# Side-chain requirements for an antibody Fv against D-alanyl carrier protein

A helical surface crowded with both acidic and basic side chains poses an awkward chemical problem. A binder must repay the cost of stripping water from charged groups, yet a charge that complements one residue may repel its neighbour. The site examined here, on the D-alanyl carrier protein of Bacillota, is such a surface.

Target sequence: MLKMEEKILDLLEEICEDDIIREERDMDLFEEDILDSLGFAELLTRIEEETGVIISPSEVVRDDINTVNKILELVKSKKQG

Starting Fv: VH: QVQLQESGPGLVKPSETLSLTCTVSGFSVSTRYPHWVRQAPGKGLEWLGVIDKRGTTFYNTPFTSRLTISVDTSKNQFSLKLSSVTAADTAVYYCAREFRAGLDHWGQGTLVTVSS VL: EIVLTQSPDFQSVTPKEKVTITCRASQSVDDDVHWYQQKPDQSPKLLIKHASVLQSGIPSRFSGSGSGTDFTLTINSLEAEDAATYYCQQDYGDADTFGQGTKLEIK

A model of the two together, with the target as the first chain:
């Protein structure tokens, strides 16, 4: 699962255009304007393409996905469960 | 057009280091994941390792102590070094790209023979 | 290490017949199995990723299924050009592994 984690971090850095996401893993990405709704929709699409994990926008709320660590945990839980 | 091309010596003496370079065109080596895979004559595919855009490597367990994969982004190349080779390391060596998932483009392969 | 075991190792088949190749993982790998075709003296070619996603340019007679530990590659109505060795690969673990290969020949 470490390889999958690295892929998600690469993807977040690419979409957010900022490598701070690798250091500030508990920072609220939406409140800091690092990620917006359009970027998050792209993120979900790319996660499916990269990992096969499908996350429907209707199954998540903002507080579940507003930090890097929460996004990683969500993808891991979907992969395992 | 995505292309990968392996280059390097085809003959390496036992105990020396096998060194190969993959030259990439049609994509940046820094944007997605270079892999090395080999295939001994008449045998199956054996994954060697991958490097990500930050230089983090994942190696197949038997090769952890002998294998180095590196990237030169200025030349759009990535490389393989395998130290302390024996006849068991004789194989066709492939470089390959993982863009989203799976190895979607492969080089043509280069045979490396380990022999005195 | 996650071991992938393919069955059969070898199969001689008649054109137009349906061919089924299996890949079994030693532990769950979700749908992180990819299938490759390798013809003699050629590089492998990606056919299917994530167990079931057919790659662009691959004939629709190829399909894949499975999740967890049991995966299947199916060739509906085999063509002579499909004679090749087929490999499954998992990338769920931190190290990838390939199955040992399944060689298909034409009768």
């Amino acid at each position: 699962m470490l390889k999958m984690e690295e892929k998600i971090l690469d993807l977040l850095e690419e979409i957010c255009e900022d490598d701070i996401i690798r250091e500030e893993r508990d920072m609220d990405l939406f409140e800091e304007d690092i990620l917006d709704s359009l970027g998050f929709a792209e993120l979900l699409t790319r996660i499916e393409e990269e990992t096969g994990v499908i996350i429907s926008p209707s199954e998540v709320v903002r507080d579940d996905i507003n930090t890097v660590n929460k996004i990683l945990e969500l993808v891991k839980s979907k992969k395992q469960g | 057009q995505v292309q990968l091309q392996e280059s390097g010596p085809g003959l390496v003496k036992p105990s020396e280091t096998l060194s190969l370079t993959c030259t990439v065109s049609g994509f940046s080596v820094s944007t997605r994941y270079p892999h090395w895979v080999r295939q001994a004559p008449g045998k199956g595919l054996e994954w060697l390792g991958v490097i990500d855009k930050r230089g983090t490597t994942f190696y197949n367990t038997p090769f952890t102590s002998r294998l180095t994969i590196s990237v030169d982004t200025s030349k759009n190349q990535f490389s393989l070094k395998l130290s302390s080779v024996t006849a068991a390391d004789t194989a066709v060596y492939y470089c390959a790209r993982e863009f989203r998932a799976g190895l979607d483009h492969w080089g043509q392969g280069t045979l490396v023979t380990v022999s005195s | 290490e996650i071991v992938l075991t393919q069955s059969p190792d070898f199969q001689s088949v008649t054109p137009k017949e349906k061919v089924t190749i299996t890949c079994r993982a030693s532990q769950s790998v979700d749908d992180d199995v990819h299938w490759y075709q390798q013809k003699p003296d050629q590089s492998p070619k990606l056919l299917i990723k994530h167990a079931s996603v057919l790659q662009s340019g691959i004939p629709s007679r190829f399909s894949g299924s499975g999740s967890g530990t049991d995966f299947t590659l199916t060739i509906n109505s085999l063509e002579a050009e499909d004679a090749a060795t087929y490999y499954c690969q998992q990338d769920y673990g931190d190290a990838d592994t390939f199955g040992q290969g399944t060689k298909l020949e034409i009768k």

All structures and effects on binding are a prediction model's presumably reasonable estimates, not measurements. The prefixes H: and L: mark the binder's heavy and light chains, and unprefixed residues belong to the target. Numbering is sequential along each chain. Each variant is made from the incumbent, the best design up to that point.

## 1. H:p.Asp52Met and L:p.Gly93Ser

In CDR-H2, H:Asp52 lies near the like charges of Glu6 and Asp10, while L:Gly93 in CDR-L3 makes a backbone hydrogen bond to Lys3. In comparison to the starting design, the binder carrying both edits shows a large gain in predicted affinity and becomes the incumbent.

H:Met52 packs against Lys3, Glu6 and Lys7, L:Ser93 keeps the backbone bond, and H:Arg54 gains a salt bridge to Asp19. Replacing repulsion with packing is a plausible cause, although the edits are not separated.

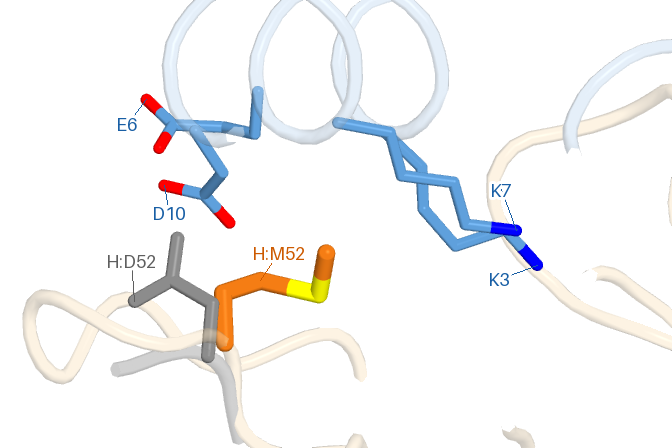
H:p.Asp52Met beside Lys3, Glu6, Lys7 and Asp10, with the old side chain gray, the new one orange and target residues blue. Each close-up shows one of several predicted models, with close polar atoms joined by dashes; the text follows the consensus of the predictions, so the two can differ.

## 2. L:p.Asp94Phe

L:Asp94 in CDR-L3 hydrogen-bonds to the backbone of Met1, Leu2 and Lys3 and rests against Leu2. Consider its replacement by phenylalanine, which is predicted to worsen binding greatly.

The ring only grazes Lys3. The carboxylate probably caps the exposed amides at the start of the target's helix, which a hydrocarbon cannot do.

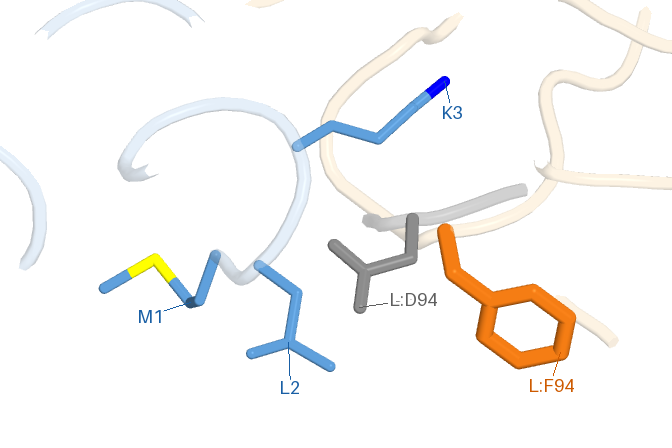
L:p.Asp94Phe beside Met1, Leu2 and Lys3.

## 3. H:p.Met52Asp and H:p.Lys53Asn

H:Met52 contacts Lys3, Glu6 and Lys7, and its neighbour H:Lys53 lies against Asp10. Benchmarked against the incumbent, this variant ranks far lower for predicted binding.

No reliable pose emerges, so its contacts are unknown. Restoring an acid and removing a base near Asp10 may make the loop too negative.

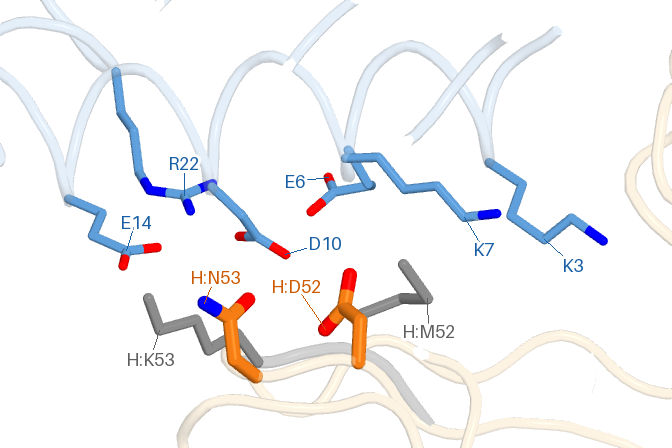
H:p.Met52Asp and H:p.Lys53Asn laid onto the incumbent's pose, near Lys3, Glu6, Lys7 and Asp10.

## 4. H:p.Met52Tyr

This edit puts an aromatic ring where H:Met52 meets Lys3, Glu6 and Lys7. Relative to the incumbent, the variant shows a loss of predicted affinity.

Tyrosine touches the same residues, and contacts even appear elsewhere, so the contacts do not explain the loss. Flexible methionine may simply fit better than a rigid ring.

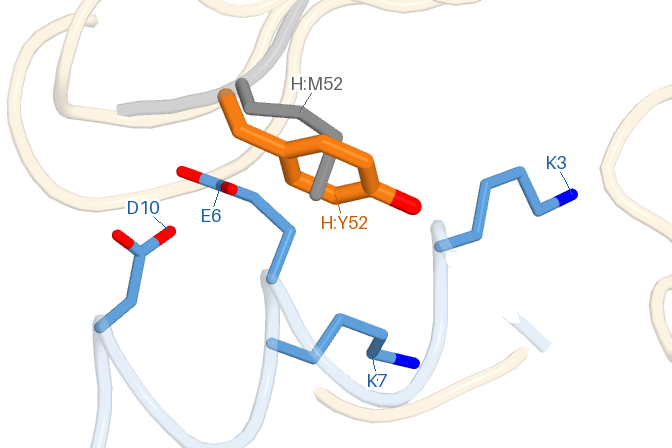
H:p.Met52Tyr among Lys3, Glu6, Lys7 and Asp10.

## 5. H:p.Arg32Ile

H:Arg32 in CDR-H1 pairs with Glu14 and Glu50, close to Arg46, in the starting design, but has no stable partner in the incumbent. Isoleucine here is expected to improve binding, and the edit is carried forward.

It likewise makes no stable contact, suggesting an indirect effect, perhaps on loop placement. H:Thr56 now hydrogen-bonds to Glu6 and H:Ala101 meets Glu50, while H:Tyr33 loses its packing against Asp10.

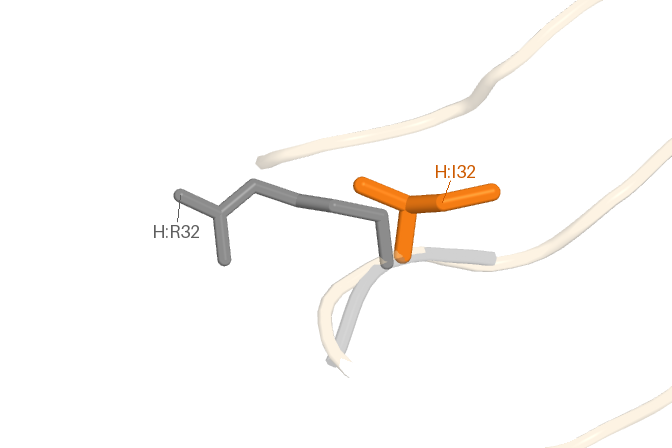
H:p.Arg32Ile, with no target residue close enough to be drawn.

## 6. H:p.Tyr33Lys and H:p.Arg54Lys

H:Tyr33 in CDR-H1 lies against Lys7 and hydrogen-bonds to Asp10. H:Arg54 in CDR-H2 forms salt bridges with Glu13 and Asp19 while touching the like-charged Arg22. Against the incumbent, the double lysine variant ranks lower for modelled binding.

H:Lys33 pairs with Glu50 instead, and H:Lys54 keeps Glu13 but not Asp19. New salt bridges elsewhere apparently fail to compensate for the lost contacts.

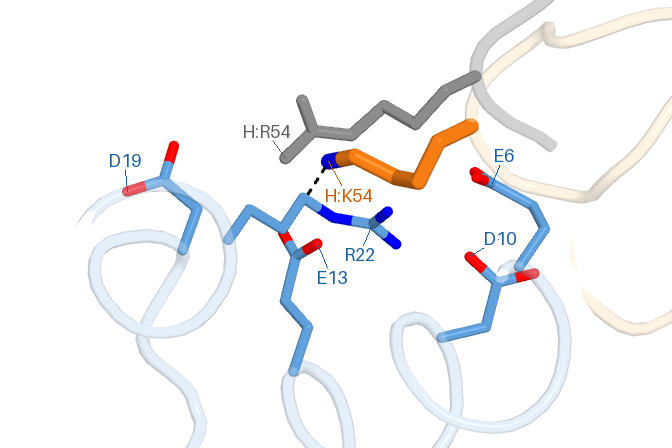
H:p.Arg54Lys near Glu13, Asp19 and Arg22.

## 7. H:p.Arg100Ala and L:p.Asp94Gln

H:Arg100 in CDR-H3 spans Arg46, Glu49 and Glu50, forming a salt bridge with Glu49, while L:Asp94 holds the target's N-terminal backbone. Compared with the incumbent, the binder carrying these edits loses computed affinity.

Alanine touches only Glu49. Glutamine retains Leu2 packing and a backbone bond to Lys3, but not the full hydrogen-bond network. Either deficit could account for the result.

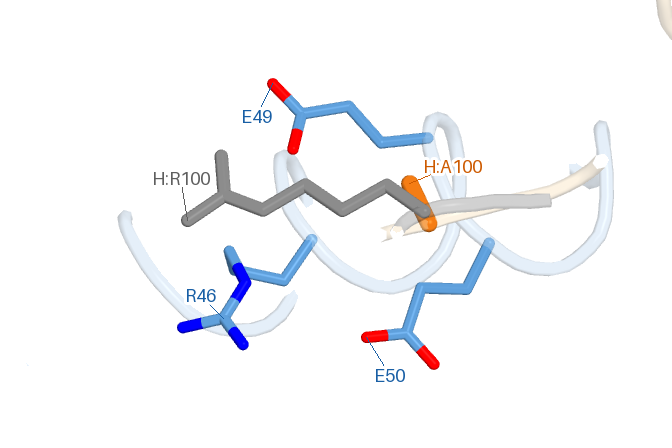
H:p.Arg100Ala facing Arg46, Glu49 and Glu50.

## 8. H:p.Arg54Lys

H:Arg54, the partner of Glu13 and Asp19, now changes alone. Consider this conservative edit, which is predicted to leave binding about the same and is not retained.

Lysine still pairs with Glu13 and touches Arg22, so the Asp19 bridge seems dispensable. By inference, the loss in variant 6 stems mainly from replacing H:Tyr33.

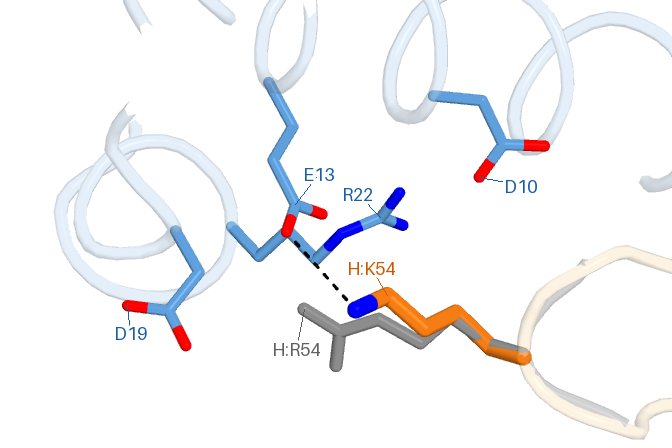
H:p.Arg54Lys with Asp10, Glu13, Asp19 and Arg22.

## 9. H:p.Phe58Met and L:p.Asp32Glu

H:Phe58 in CDR-H2 covers Leu2 and Lys3, and L:Asp32 in CDR-L1 pairs with Lys79. Set against the incumbent, the variant ranks far lower for predicted binding.

Both replacements keep those partners, and L:Glu32 also reaches Thr51 and Gly52. However, H:Thr56 and H:Ala101 lose packing, and L:Asp30 loses its salt bridge to Lys79. Altered side-chain shape may unsettle the interface, though neither edit can be singled out.

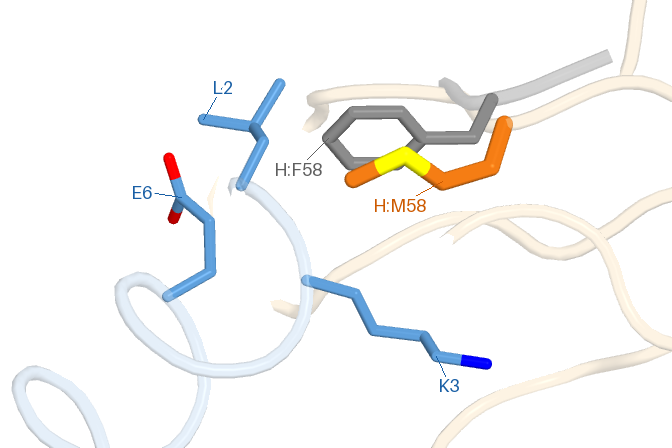
H:p.Phe58Met beside Leu2, Lys3 and Glu6.

## 10. H:p.Arg54His and L:p.Asp94Leu

H:Arg54 engages Glu13 and Asp19, and L:Asp94 bonds to the backbone from Met1 to Lys3. In comparison to the incumbent, this variant shows a large loss of modelled affinity.

Histidine keeps only Arg22 contact, while leucine keeps Leu2 packing and a backbone bond to Lys3. Losing the presumed helix cap could suffice, as variant 2 suggests, but the missing salt bridges may contribute.

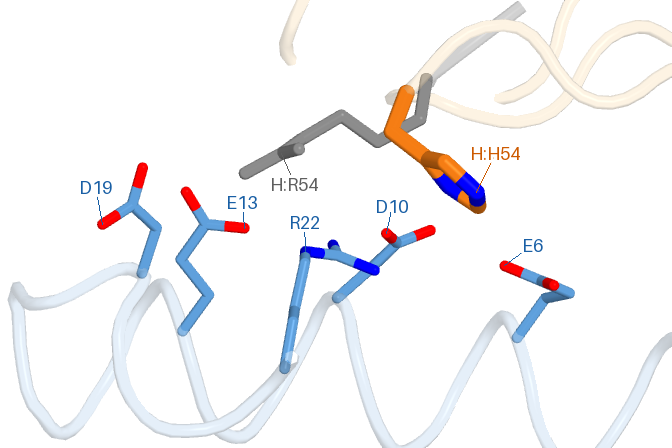
H:p.Arg54His near Glu13, Asp19 and Arg22.

## 11. L:p.Asp30Ser and L:p.Asp31Asn

L:Asp30 and L:Asp31 in CDR-L1 both form salt bridges with Lys79, as does L:Asp32. Neutralising the pair is predicted to improve binding, and both edits enter the incumbent.

L:Ser30 only brushes Lys79, while L:Asn31 hydrogen-bonds to the Gly52 backbone. Several acids clustered around one lysine probably cost more in desolvation and mutual repulsion than they return.

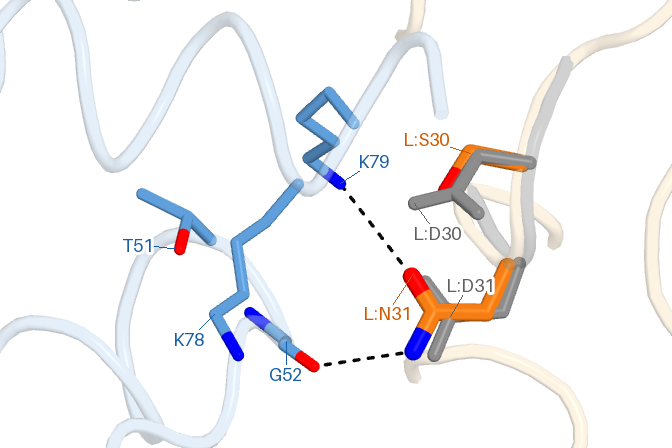
L:p.Asp30Ser and L:p.Asp31Asn with Thr51, Gly52, Lys78 and Lys79.

## 12. H:p.Thr56Ile

H:Thr56 in CDR-H2 touches Glu6 and hydrogen-bonds to it. Benchmarked against the incumbent, the isoleucine variant ranks about equally for computed binding and is set aside.

Its packing against Glu6 persists without the hydrogen bond, which therefore seems to contribute little.

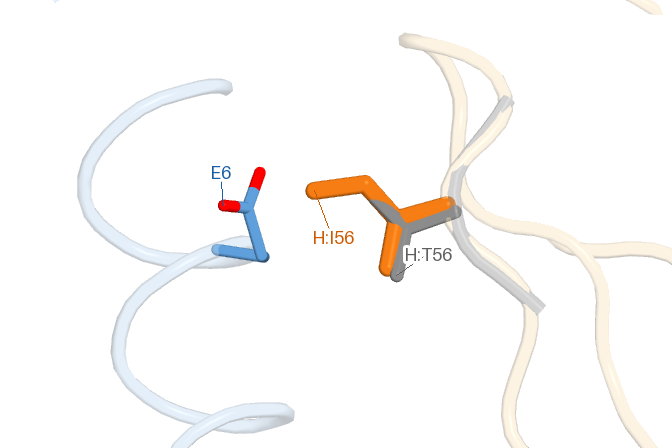
H:p.Thr56Ile next to Glu6.

## 13. L:p.Asp32Ser

L:Asp32 supplies the remaining salt bridge to Lys79. Compared with the incumbent, the binder carrying serine shows essentially no change in predicted affinity, and the incumbent stands.

Serine hydrogen-bonds to Lys79, and L:His50 in CDR-L2 gains a bond to the Glu49 backbone. Neutral polar contacts appear able to replace this ion pair.

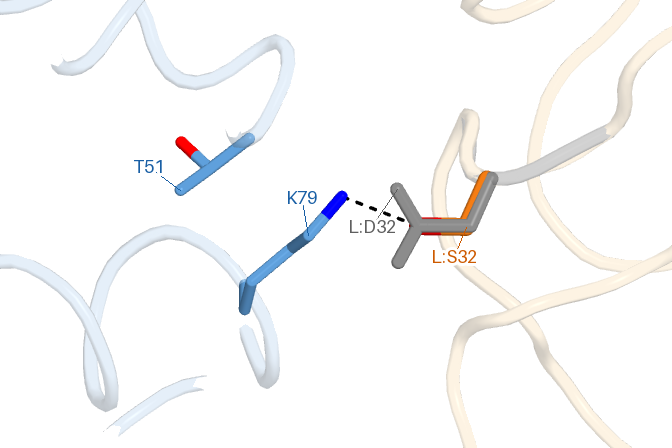
L:p.Asp32Ser beside Thr51 and Lys79.

## 14. L:p.Ser30Tyr

L:Ser30 makes only glancing contact with Lys79. Consider tyrosine in its place, which is expected to leave binding much as it is and is not adopted.

The ring lies across Val53, Lys78 and Lys79. This extra contact may be too exposed to solvent to bring a net benefit.

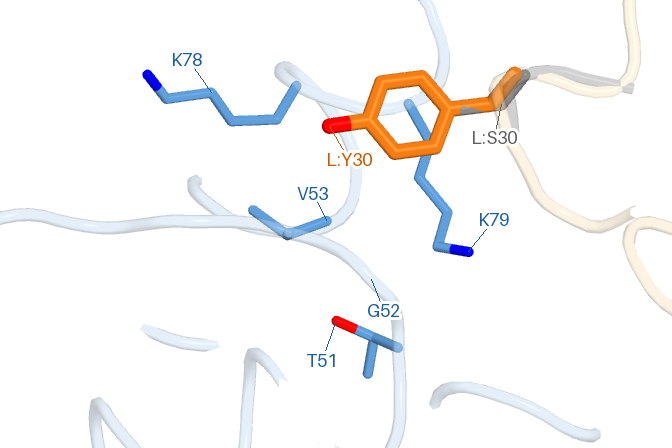
L:p.Ser30Tyr near Val53, Lys78 and Lys79.

## 15. H:p.Met52Arg and H:p.Glu98Trp

H:Met52 rests on Lys3, Glu6 and Lys7, and H:Glu98 in CDR-H3 forms a salt bridge with Lys7. Against the incumbent, the variant ranks far lower for predicted binding.

Arginine brings positive charge close to Lys7, which tryptophan scarcely reaches. Repulsion and lost contacts probably combine, despite a new bridge from L:Asp91 to Lys7.

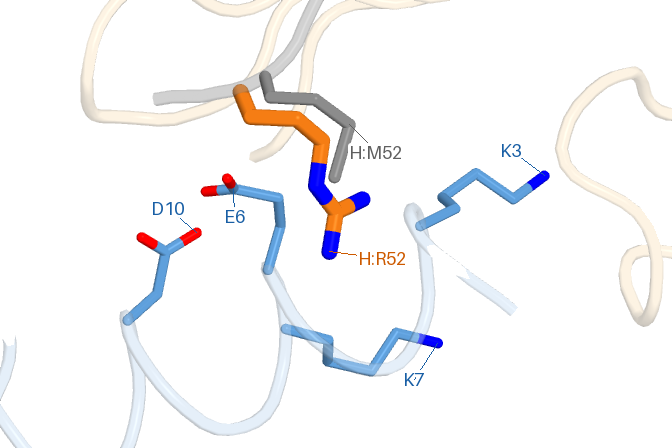
H:p.Met52Arg among Lys3, Glu6, Lys7 and Asp10.

## 16. L:p.Asp94Ile and L:p.Asp96Trp

Within CDR-L3, L:Asp94 holds the target's N-terminal backbone and L:Asp96 pairs with Lys3. Relative to the incumbent, the binder carrying both edits shows a large loss of computed affinity.

Isoleucine makes only a backbone bond to Lys3, and tryptophan skims Lys3 and Lys7. Hydrophobic bulk seems a poor substitute for these polar interactions, although the share due to L:Asp96 is unresolved.

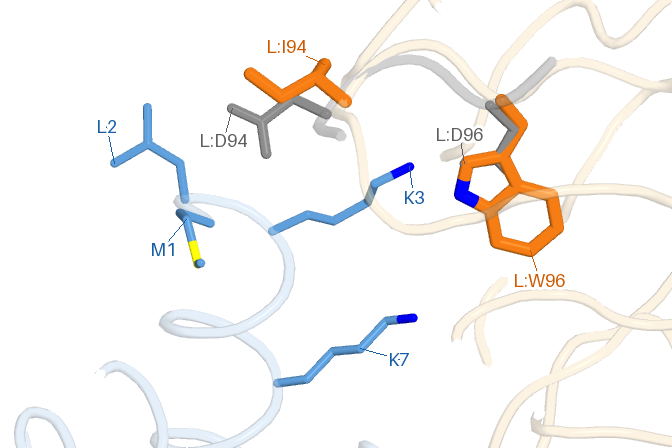
L:p.Asp94Ile and L:p.Asp96Trp with Met1, Leu2, Lys3 and Lys7.

## 17. L:p.Ser30Val and L:p.Ser93Phe

L:Ser30 lightly contacts Lys79, and L:Ser93 makes a backbone hydrogen bond to Lys3. Making both hydrophobic is predicted to worsen binding.

Valine packs against Lys79 and phenylalanine keeps the backbone bond, but L:Asp94 loses its hydrogen bond to Met1. Since tyrosine is tolerated in place of L:Ser30, disturbance of CDR-L3 by phenylalanine is the likelier, though unproven, cause.

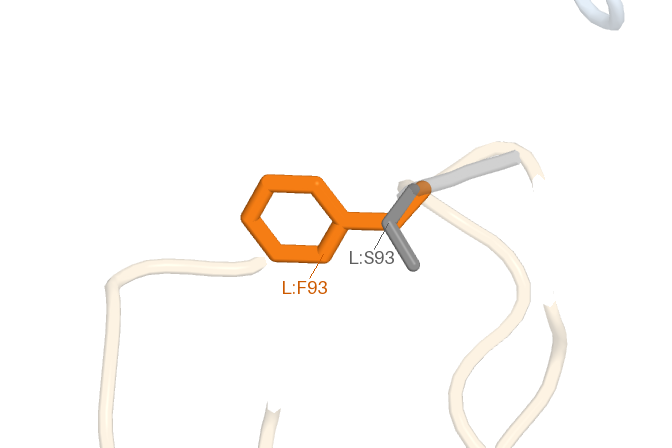
L:p.Ser93Phe, with no target residue near enough to be shown.

## 18. H:p.Val50Glu and L:p.Asn31Ser

H:Val50 in CDR-H2 hardly reaches Lys3, and L:Asn31 bonds to the Gly52 backbone. Benchmarked against the incumbent, the variant ranks about equally for modelled binding and is not kept.

Glutamate forms salt bridges with Lys3 and Lys7, whereas serine has no stable contact and L:Ser93 loses its bond to Lys3. Gains and losses may cancel, or each may be small.

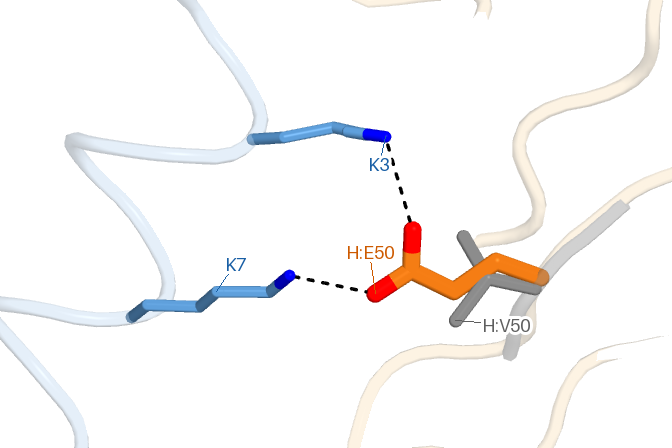
H:p.Val50Glu facing Lys3 and Lys7.

## The resulting design and the preferences of the site

The best design is variant 11, which carries H:p.Arg32Ile, H:p.Asp52Met, L:p.Asp30Ser, L:p.Asp31Asn and L:p.Gly93Ser. It ranks far above the start for predicted binding, and its interface is modelled with confidence.

Final Fv: VH: QVQLQESGPGLVKPSETLSLTCTVSGFSVSTIYPHWVRQAPGKGLEWLGVIMKRGTTFYNTPFTSRLTISVDTSKNQFSLKLSSVTAADTAVYYCAREFRAGLDHWGQGTLVTVSS VL: EIVLTQSPDFQSVTPKEKVTITCRASQSVSNDVHWYQQKPDQSPKLLIKHASVLQSGIPSRFSGSGSGTDFTLTINSLEAEDAATYYCQQDYSDADTFGQGTKLEIK

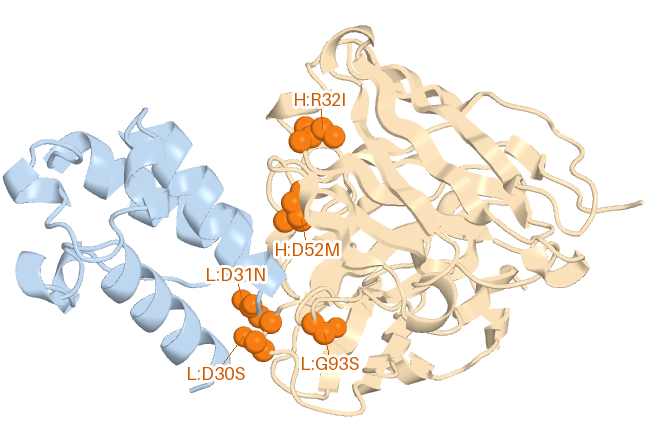
The whole final complex, with the target pale blue, the binder pale orange and side chains that differ from the start as orange spheres.

The predictions most consistently favor L:Asp94, a short carboxylate bonded to the target's N-terminal backbone, since every variant replacing it ranks lower. Along the adjoining helix they favor flexible, uncharged H:Met52 against Lys3, Glu6 and Lys7, and probably H:Tyr33, which both packs and donates a hydrogen bond. H:Phe58 over Leu2 and the charge partners L:Asp96, H:Glu98 and H:Arg100, for Lys3, Lys7 and Glu49 respectively, also seem worth preserving, though each changes only alongside another edit.

Elsewhere the predictions are more permissive. Lysine can replace H:Arg54 opposite Glu13, a lightly charged, polar CDR-L1 suffices near Lys79, and H:Ile32 is preferred to arginine without steady contact of its own. They disfavor a charge or a ring in place of H:Met52, hydrophobic substitutions at or beside L:Asp94, and acids crowded around Lys79.